Designing a minibinder against signal peptidase I

This site on signal peptidase I from Petrotoga sibirica poses a mixed chemical problem. A binder must pair with the edge of a β-strand, cover nonpolar side chains from neighboring strands and helices, and accommodate the charged residues scattered among them. The binder here is a 63-residue miniprotein. All structures and effects on binding come from prediction, and none has been measured.

Target sequence: MKKKKKNYINDLINLKYGKMKEIIIELGSLKLRVEGRSMEPTIQNGELINVVPPMEINIGDILLYQRRYDLLLHRVIEKEPMLCMKGDNENFQEYIDTESVIGKYNNDVENNNINKIFNISDGNYIIEFQVQNGILEKIEVYSN

Starting binder sequence: MRMRLDRISENTYSAYRIDDDGEILIGFVEIIDGEIYFVQLDPDNPFEDEYVEPVKAVLYMFL

Co-folded model of the target and the binder:
């Protein structure tokens, strides 16, 4: 019998960000609420947006990406040799690896009307959740 | 033992603890202005932290 020995808060943070990209790919889009003003006036604080898989990244795209334990939503202003990101409402910029990109802003798409069940393992537990029409309907957590 | 959340309204899930003896409704999870609140119904059947944290991680992806 295995006992949980580890601070799983850090494991869950890593699981969340890594899995979020996978979920966006599987669903085709994910609806998220913006917190912050770094993209104002383009995207308002509290605005509900659609994020799609980041299959094509071009200058001017707005990307959702991870920086340490935070999610950020900023515009691509340079593409080579690394992505350079800048908030429309900010005076500074930062460089990121493409691997940190989770999704791409695109409000022209609707969420796919699909019913999907996801399974995530953190080593000791299985997290099963069901999404229908972009809505989280059910979560179940149980021992592996 | 398992914990299951079922969506019952736009911002509320019912939470069950499931074991060999059956299901027990232990409370609700409410989302108010992007904040997640665990509402315990019975102090003898509390939300357990090790199940709460994975649930929060999933809920946060959809807030």
């Amino acid at each position: 019998m295995k006992k949980k020995k580890k601070n799983y808060i850090n494991d869950l943070i890593n699981l969340k960000y890594g899995k979020m990209k996978e979920i966006i790919i599987e669903l085709g889009s994910l609806k998220l609420r913006v917190e912050g003003r770094s993209m104002e006036p383009t995207i308002q604080n509290g605005e509900l947006i659609n994020v799609v898989p980041p299959m094509e990244i071009n200058i001017g795209d707005i990307l959702l990406y991870q920086r340490r334990y935070d999610l950020l939503l900023h515009r691509v202003i340079e593409k080579e040799p690394m992505l350079c990101m800048k908030g429309d409402n900010e005076n500074f910029q930062e460089y990121i690896d493409t691997e940190s990109v989770i999704g791409k802003y695109n409000n022209d798409v609707e969420n796919n009307n699909i019913n999907k069940i996801f399974n995530i393992s953190d080593g000791n537990y299985i997290i099963e959740f069901q999404v229908q029409n972009g809505i989280l309907e059910k979560i179940e957590v149980y021992s592996n | 033992m398992r914990m299951r959340l079922d969506r019952i309204s736009e911002n509320t899930y019912s939470a069950y603890r499931i074991d060999d003896d059956g299901e027990i409704l232990i409370g609700f999870v409410e989302i108010i202005d992007g904040e997640i609140y665990f509402v315990q119904l019975d102090p003898d059947n509390p939300f357990e932290d090790e199940y709460v944290e994975p649930v929060k991680a999933v809920l946060y992806m959809f807030l």

In the starting model, the binder's first strand runs along target residues Glu137 to Val141, while its helix lies across the adjoining strands and helices. Each mutant is made from the running best and compared with it.

1. With L63D, predicted affinity decreases sharply. Binder Leu63, in the C-terminal loop, makes a backbone hydrogen bond with target Arg33, and the mutant has no reliable pose. Aspartate could form the same bond, so this contact does not explain the loss. The starting design remains the running best.

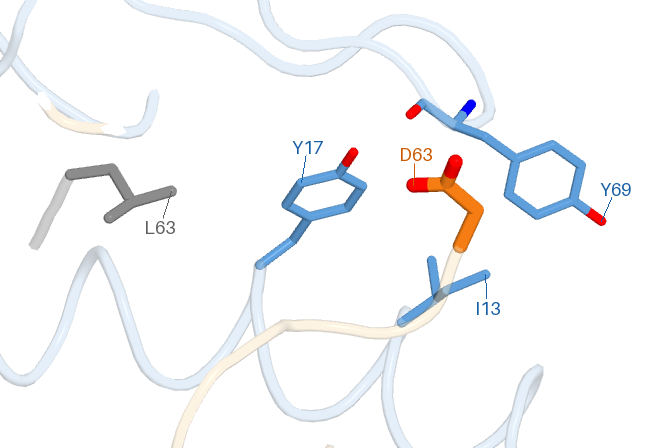
L63D overlaid on the earlier pose near target Ile13, Tyr17 and Tyr69, with the old side chain gray, the new one orange and target residues blue. Dashes in these pictures mark polar contacts in a single prediction; the text counts only contacts that most of the models share.

2. The mutant combining R2I, L5G, R7Q and L63V is predicted to bind much worse and cannot be placed with confidence. The binder's first strand gives up the charges that pair Arg2 with target Glu140 and Arg7 with target Glu137. Glycine also removes the Leu5 side chain from target Ile139 and may loosen the strand. The effects of these replacements, and of the one at the terminus, cannot be separated.

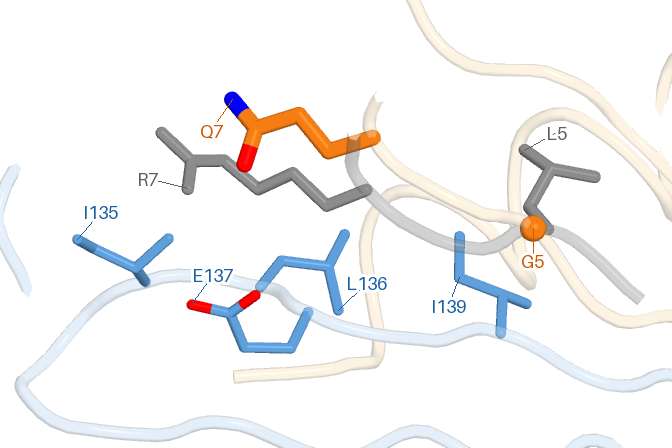
R7Q and L5G overlaid on the earlier pose, with target Ile135, Leu136, Glu137 and Ile139.

3. V55R brings a large decrease in predicted affinity. Val55, on the binder helix, rests against target Ile139. No dependable pose emerges for the arginine mutant, but a long, charged side chain is probably hard to fit against this nonpolar surface.

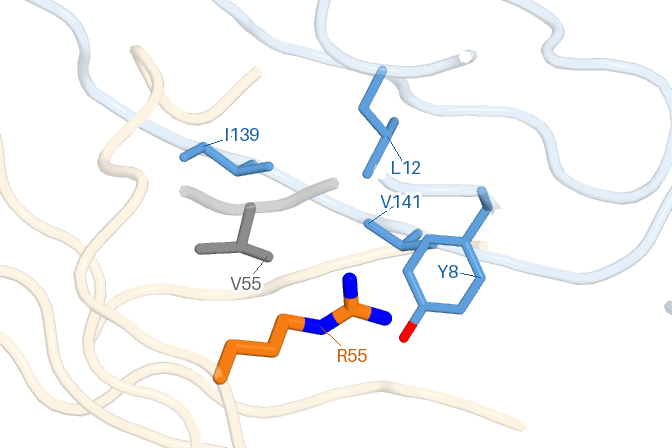
V55R overlaid on the earlier pose, with target Tyr8, Leu12, Ile139 and Val141.

4. The E53D mutant is predicted to bind worse, and its position on the target is uncertain. Binder Glu53 reaches from the helix to target Tyr8 and Leu12, making packing contacts with no salt bridge. Aspartate keeps the charge but is one methylene shorter, which suggests that reach matters here.

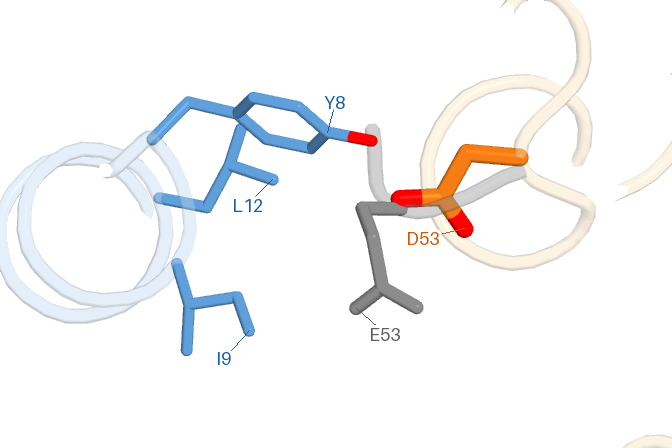
E53D overlaid on the earlier pose, with target Tyr8, Ile9 and Leu12.

5. With R7I alone, predicted affinity decreases steeply. Binder Arg7 lies against target Ile135 and Glu137 and engages the latter through both a backbone hydrogen bond and a salt bridge. Isoleucine suits a strand but cannot pair with a carboxylate. Although the mutant gives no trustworthy pose, the missing salt bridge is a plausible cause, and it may also have contributed to the result for mutant 2.

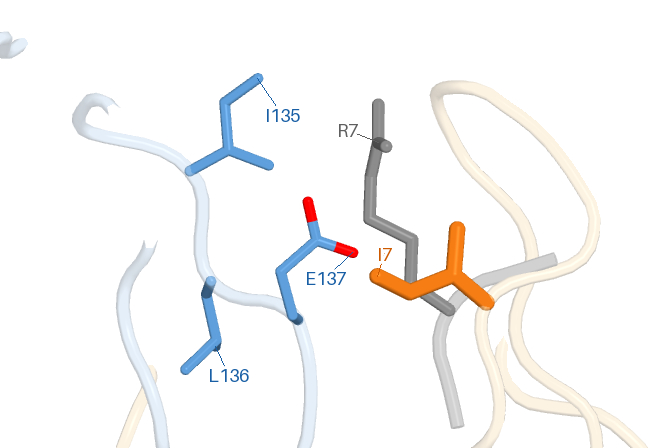
R7I overlaid on the earlier pose, with target Ile135, Leu136 and Glu137.

6. Together, Y51F, P54D, L59W and L63M give a mutant predicted to bind far worse, with no settled binding mode. On the binder helix, Tyr51 contacts target Tyr125 and Val141, Pro54 contacts Ile127 and Val141, and Leu59 contacts Ile139. Aspartate at 54 would bring a charge to nonpolar surface, and tryptophan at 59 might crowd it, but no one replacement can be blamed.

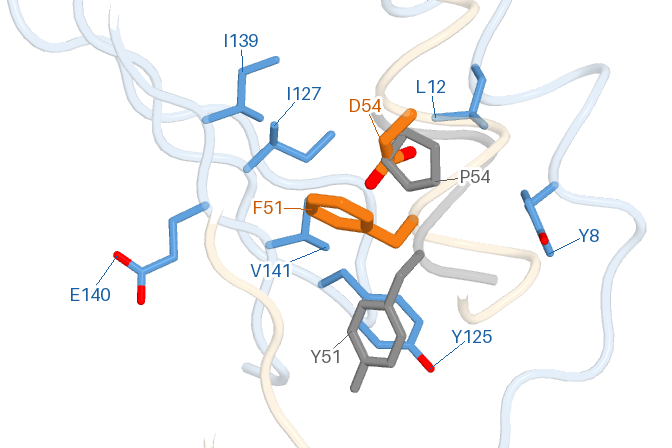
P54D and Y51F overlaid on the earlier pose, with target residues including Tyr125, Ile127 and Val141.

7. Predicted affinity decreases when D6E, Y13W, D21N and A57E are combined, and the pose is unreliable. Of the original binder residues, only Tyr13 on the second strand is well engaged, lying against target Leu136 and hydrogen bonding to its backbone. Asp6 and Ala57 only graze the target, and Asp21 has no lasting contact. Tryptophan lacks the tyrosine hydroxyl, which is one possible explanation among several. The starting design is still the running best.

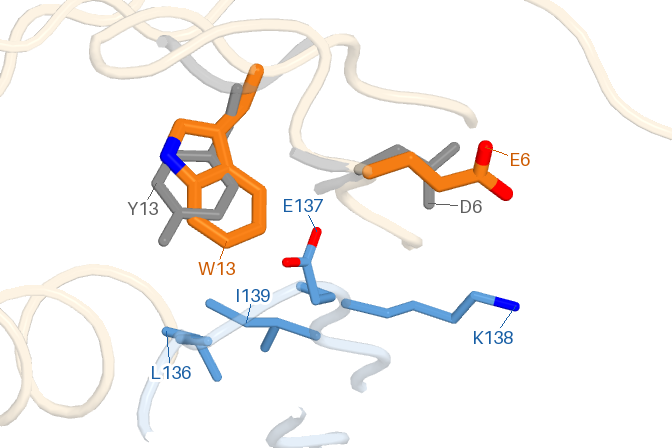
Y13W and D6E, with target Leu136, Glu137, Lys138 and Ile139.

8. With A57M, predicted affinity increases greatly. Alanine on the binder helix only brushes target Leu12 and Lys16, whereas methionine packs against both and extends to Ile120. Its flexible, nonpolar side chain appears to fill space that alanine leaves empty. The gain comes despite the loss of the hydrogen bonds from binder Glu50 to target Tyr125 and from binder Leu63 to target Arg33, so neither seems essential. This mutant becomes the running best.

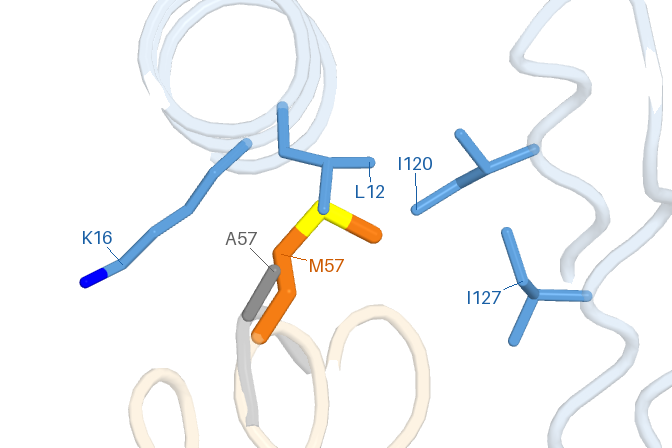
A57M, with target Leu12, Lys16, Ile120 and Ile127.

9. The Y51S mutant is predicted to bind much worse and has no well-defined pose. The ring of binder Tyr51 covers target Tyr125 and Val141. Serine retains a hydroxyl but has almost none of that surface, so lost ring packing is the likely reason.

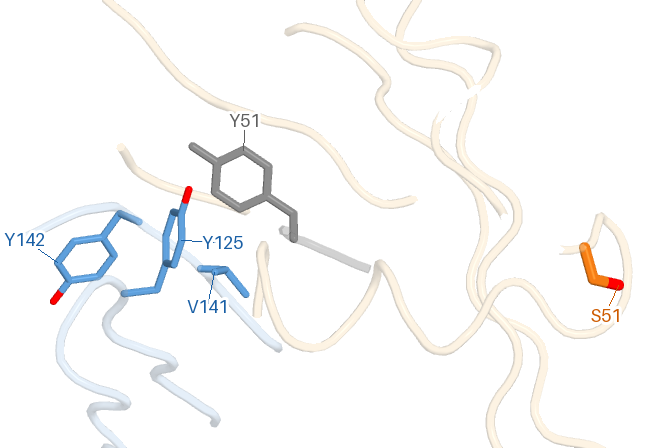
Y51S overlaid on the earlier pose, with target Tyr125, Val141 and Tyr142.

10. M61D causes a large decrease in predicted affinity. Met61, late in the binder helix, nestles among target Lys16, Met20, Ile23 and Phe129. The mutant's placement is doubtful, but aspartate would both shorten the side chain and put a carboxylate in largely nonpolar surroundings. The nearby lysine apparently cannot compensate.

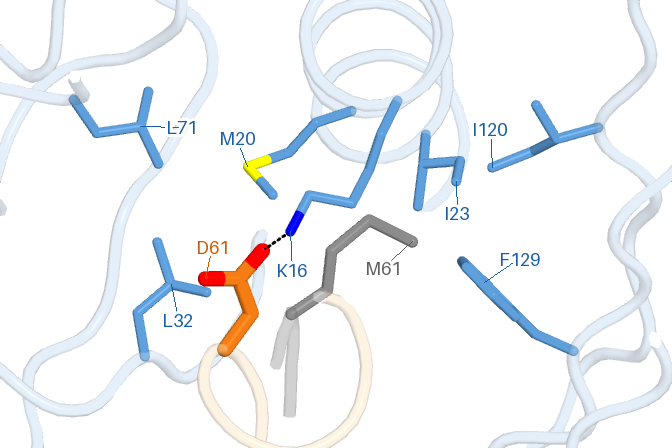
M61D, with target residues including Lys16, Met20, Ile23 and Phe129.

11. The Y60E mutant is predicted to bind better. Binder Tyr60 makes only glancing contact with target Lys16, while glutamate forms a salt bridge with it. Binder Val58 also gains packing against target Ile127. Set beside M61D, this suggests that placement decides the value of an acid: position 60 can meet the lysine's charge while Met57 and Met61 keep their packing. Y60E joins A57M in the running best.

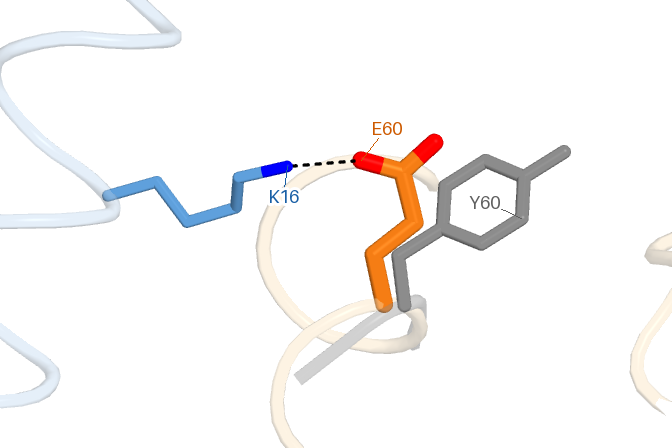
Y60E, with target Lys16.

12. E48D leaves predicted affinity essentially unchanged. The residue sits in a binder loop and has no persistent target contact as either glutamate or aspartate. The same shortening that was costly at position 53 seems not to matter here, and the running best is retained.

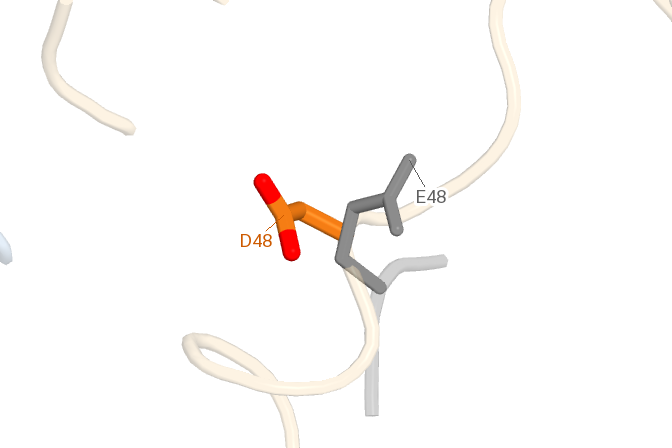
E48D, with no target residue near enough to be drawn.

13. The R2V mutant is predicted to bind about as well as the running best. Binder Arg2 packs against target Glu140 and Tyr142 and forms a salt bridge with the glutamate, while valine keeps only the Tyr142 contact. This ion pair at the start of the strand seems dispensable, perhaps because water competes with it. The replacement is not kept.

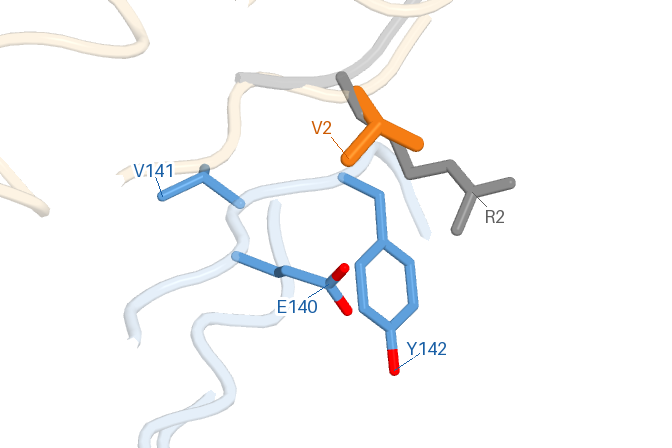
R2V, with target Glu140, Val141 and Tyr142.

14. Combining Y13A, E53M, P54Q and M61K makes predicted affinity decrease sharply and leaves no credible pose. In the running best, binder Tyr13 engages target Leu136, Glu53 now touches Ile9, and Pro54 rests on Ile127. Binder Met61 contacts target Lys16, Lys19, Met20, Ile23 and Phe129, so lysine there would bring a positive charge to a nonpolar patch flanked by other lysines. That may be costly, but so may removing the Tyr13 ring or changing the other two positions.

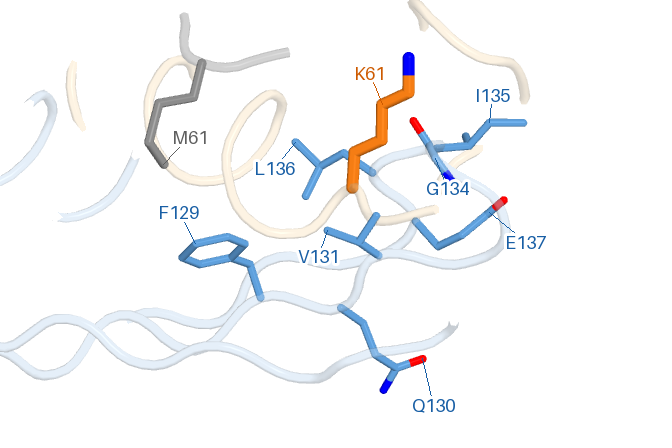
M61K overlaid on the earlier pose, with target residues including Phe129, Val131 and Leu136.

15. With R2K, predicted affinity holds about level. Binder Lys2 preserves the positive charge, yet like valine it contacts target Tyr142 and loses the interactions with Glu140. This supports the view that the salt bridge adds little, and the running best stays as it is.

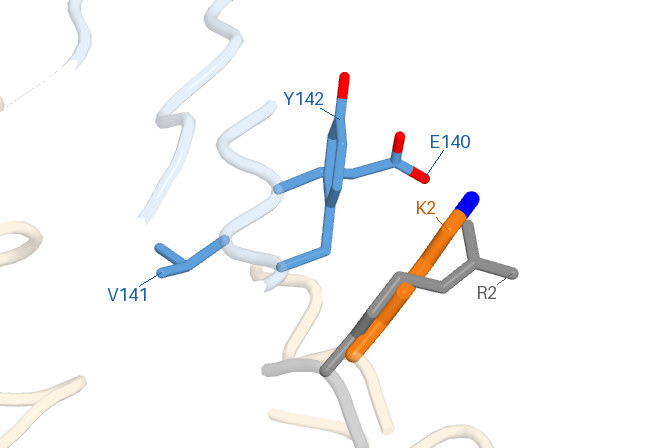
R2K, with target Glu140, Val141 and Tyr142.

16. Predicted affinity increases with A15V, Q40E, E48D and Y51F together. Binder Phe51 covers target Tyr125 and Val141 as tyrosine did, so the hydroxyl appears unnecessary. Binder positions 15 and 40, on strands, and 48, in a loop, make no sustained target contact before or after. Elsewhere, binder Arg2 lets go of target Glu140, and binder Val55 of target Ile139. The contacts do not explain the gain, and no single replacement can be credited, although E48D alone was neutral. All four pass into the running best.

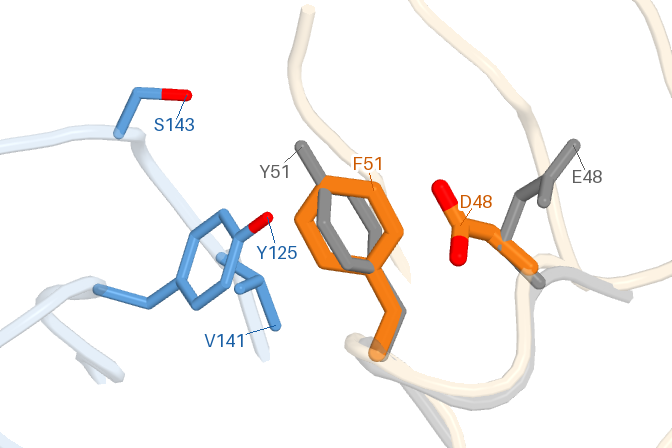
Y51F and E48D, with target Tyr125, Val141 and Ser143.

17. The E53V mutant is predicted to bind worse. Binder Glu53 touches target Ile9, whereas valine touches Leu12, and binder Val55 regains its contact with target Ile139. Added nonpolar character is therefore not enough. Both valine and aspartate are shorter than glutamate, so reach may again be the issue, though β-branched valine is also less suited to a helix. The replacement is not kept.

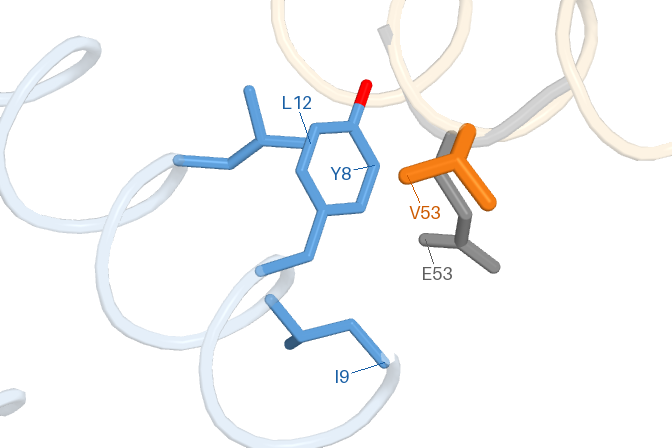
E53V, with target Tyr8, Ile9 and Leu12.

The best design overall is mutant 16, which carries A15V, Q40E, E48D, Y51F, A57M and Y60E. It is predicted to bind far better than the starting design, and its interface is modelled with confidence. The hydrogen bond from binder Glu50 to target Tyr125 is present again, while binder Glu35 lies close to target Glu35, a potentially repulsive pairing.

Final binder sequence: MRMRLDRISENTYSVYRIDDDGEILIGFVEIIDGEIYFVELDPDNPFDDEFVEPVKMVLEMFL

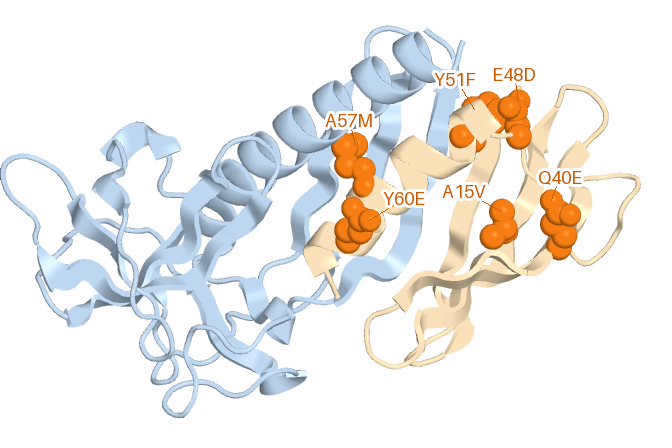
The whole final complex, with the target pale blue, the binder pale orange and the side chains that differ from the start as orange spheres.

The predictions favor a binder that pairs with the target's strand edge and packs a helix closely beside it. Binder Met3, Leu5 and Arg7 make backbone hydrogen bonds to target Val141, Ile139 and Glu137, respectively. Arginine at 7 also supplies a salt bridge that appears important, while position 2 accepts valine or lysine. Binder Tyr13 holds target Leu136, though it was never changed alone.

On the binder helix, the predictions favor an aromatic ring at 51 against target Tyr125 and Val141, methionine at 57 reaching Leu12 and Ile120, and methionine at 61 among Met20, Ile23 and Phe129. Glutamate is preferred at 60, where it meets target Lys16, and at 53. Binder Val58 and Phe62 cover the nonpolar surface around target Phe129 and Leu136, but neither was varied. The replacements to avoid are those that shorten the side chain at 51 or 53, remove the charge at 7, or introduce arginine at 55 or aspartate at 61 or 63.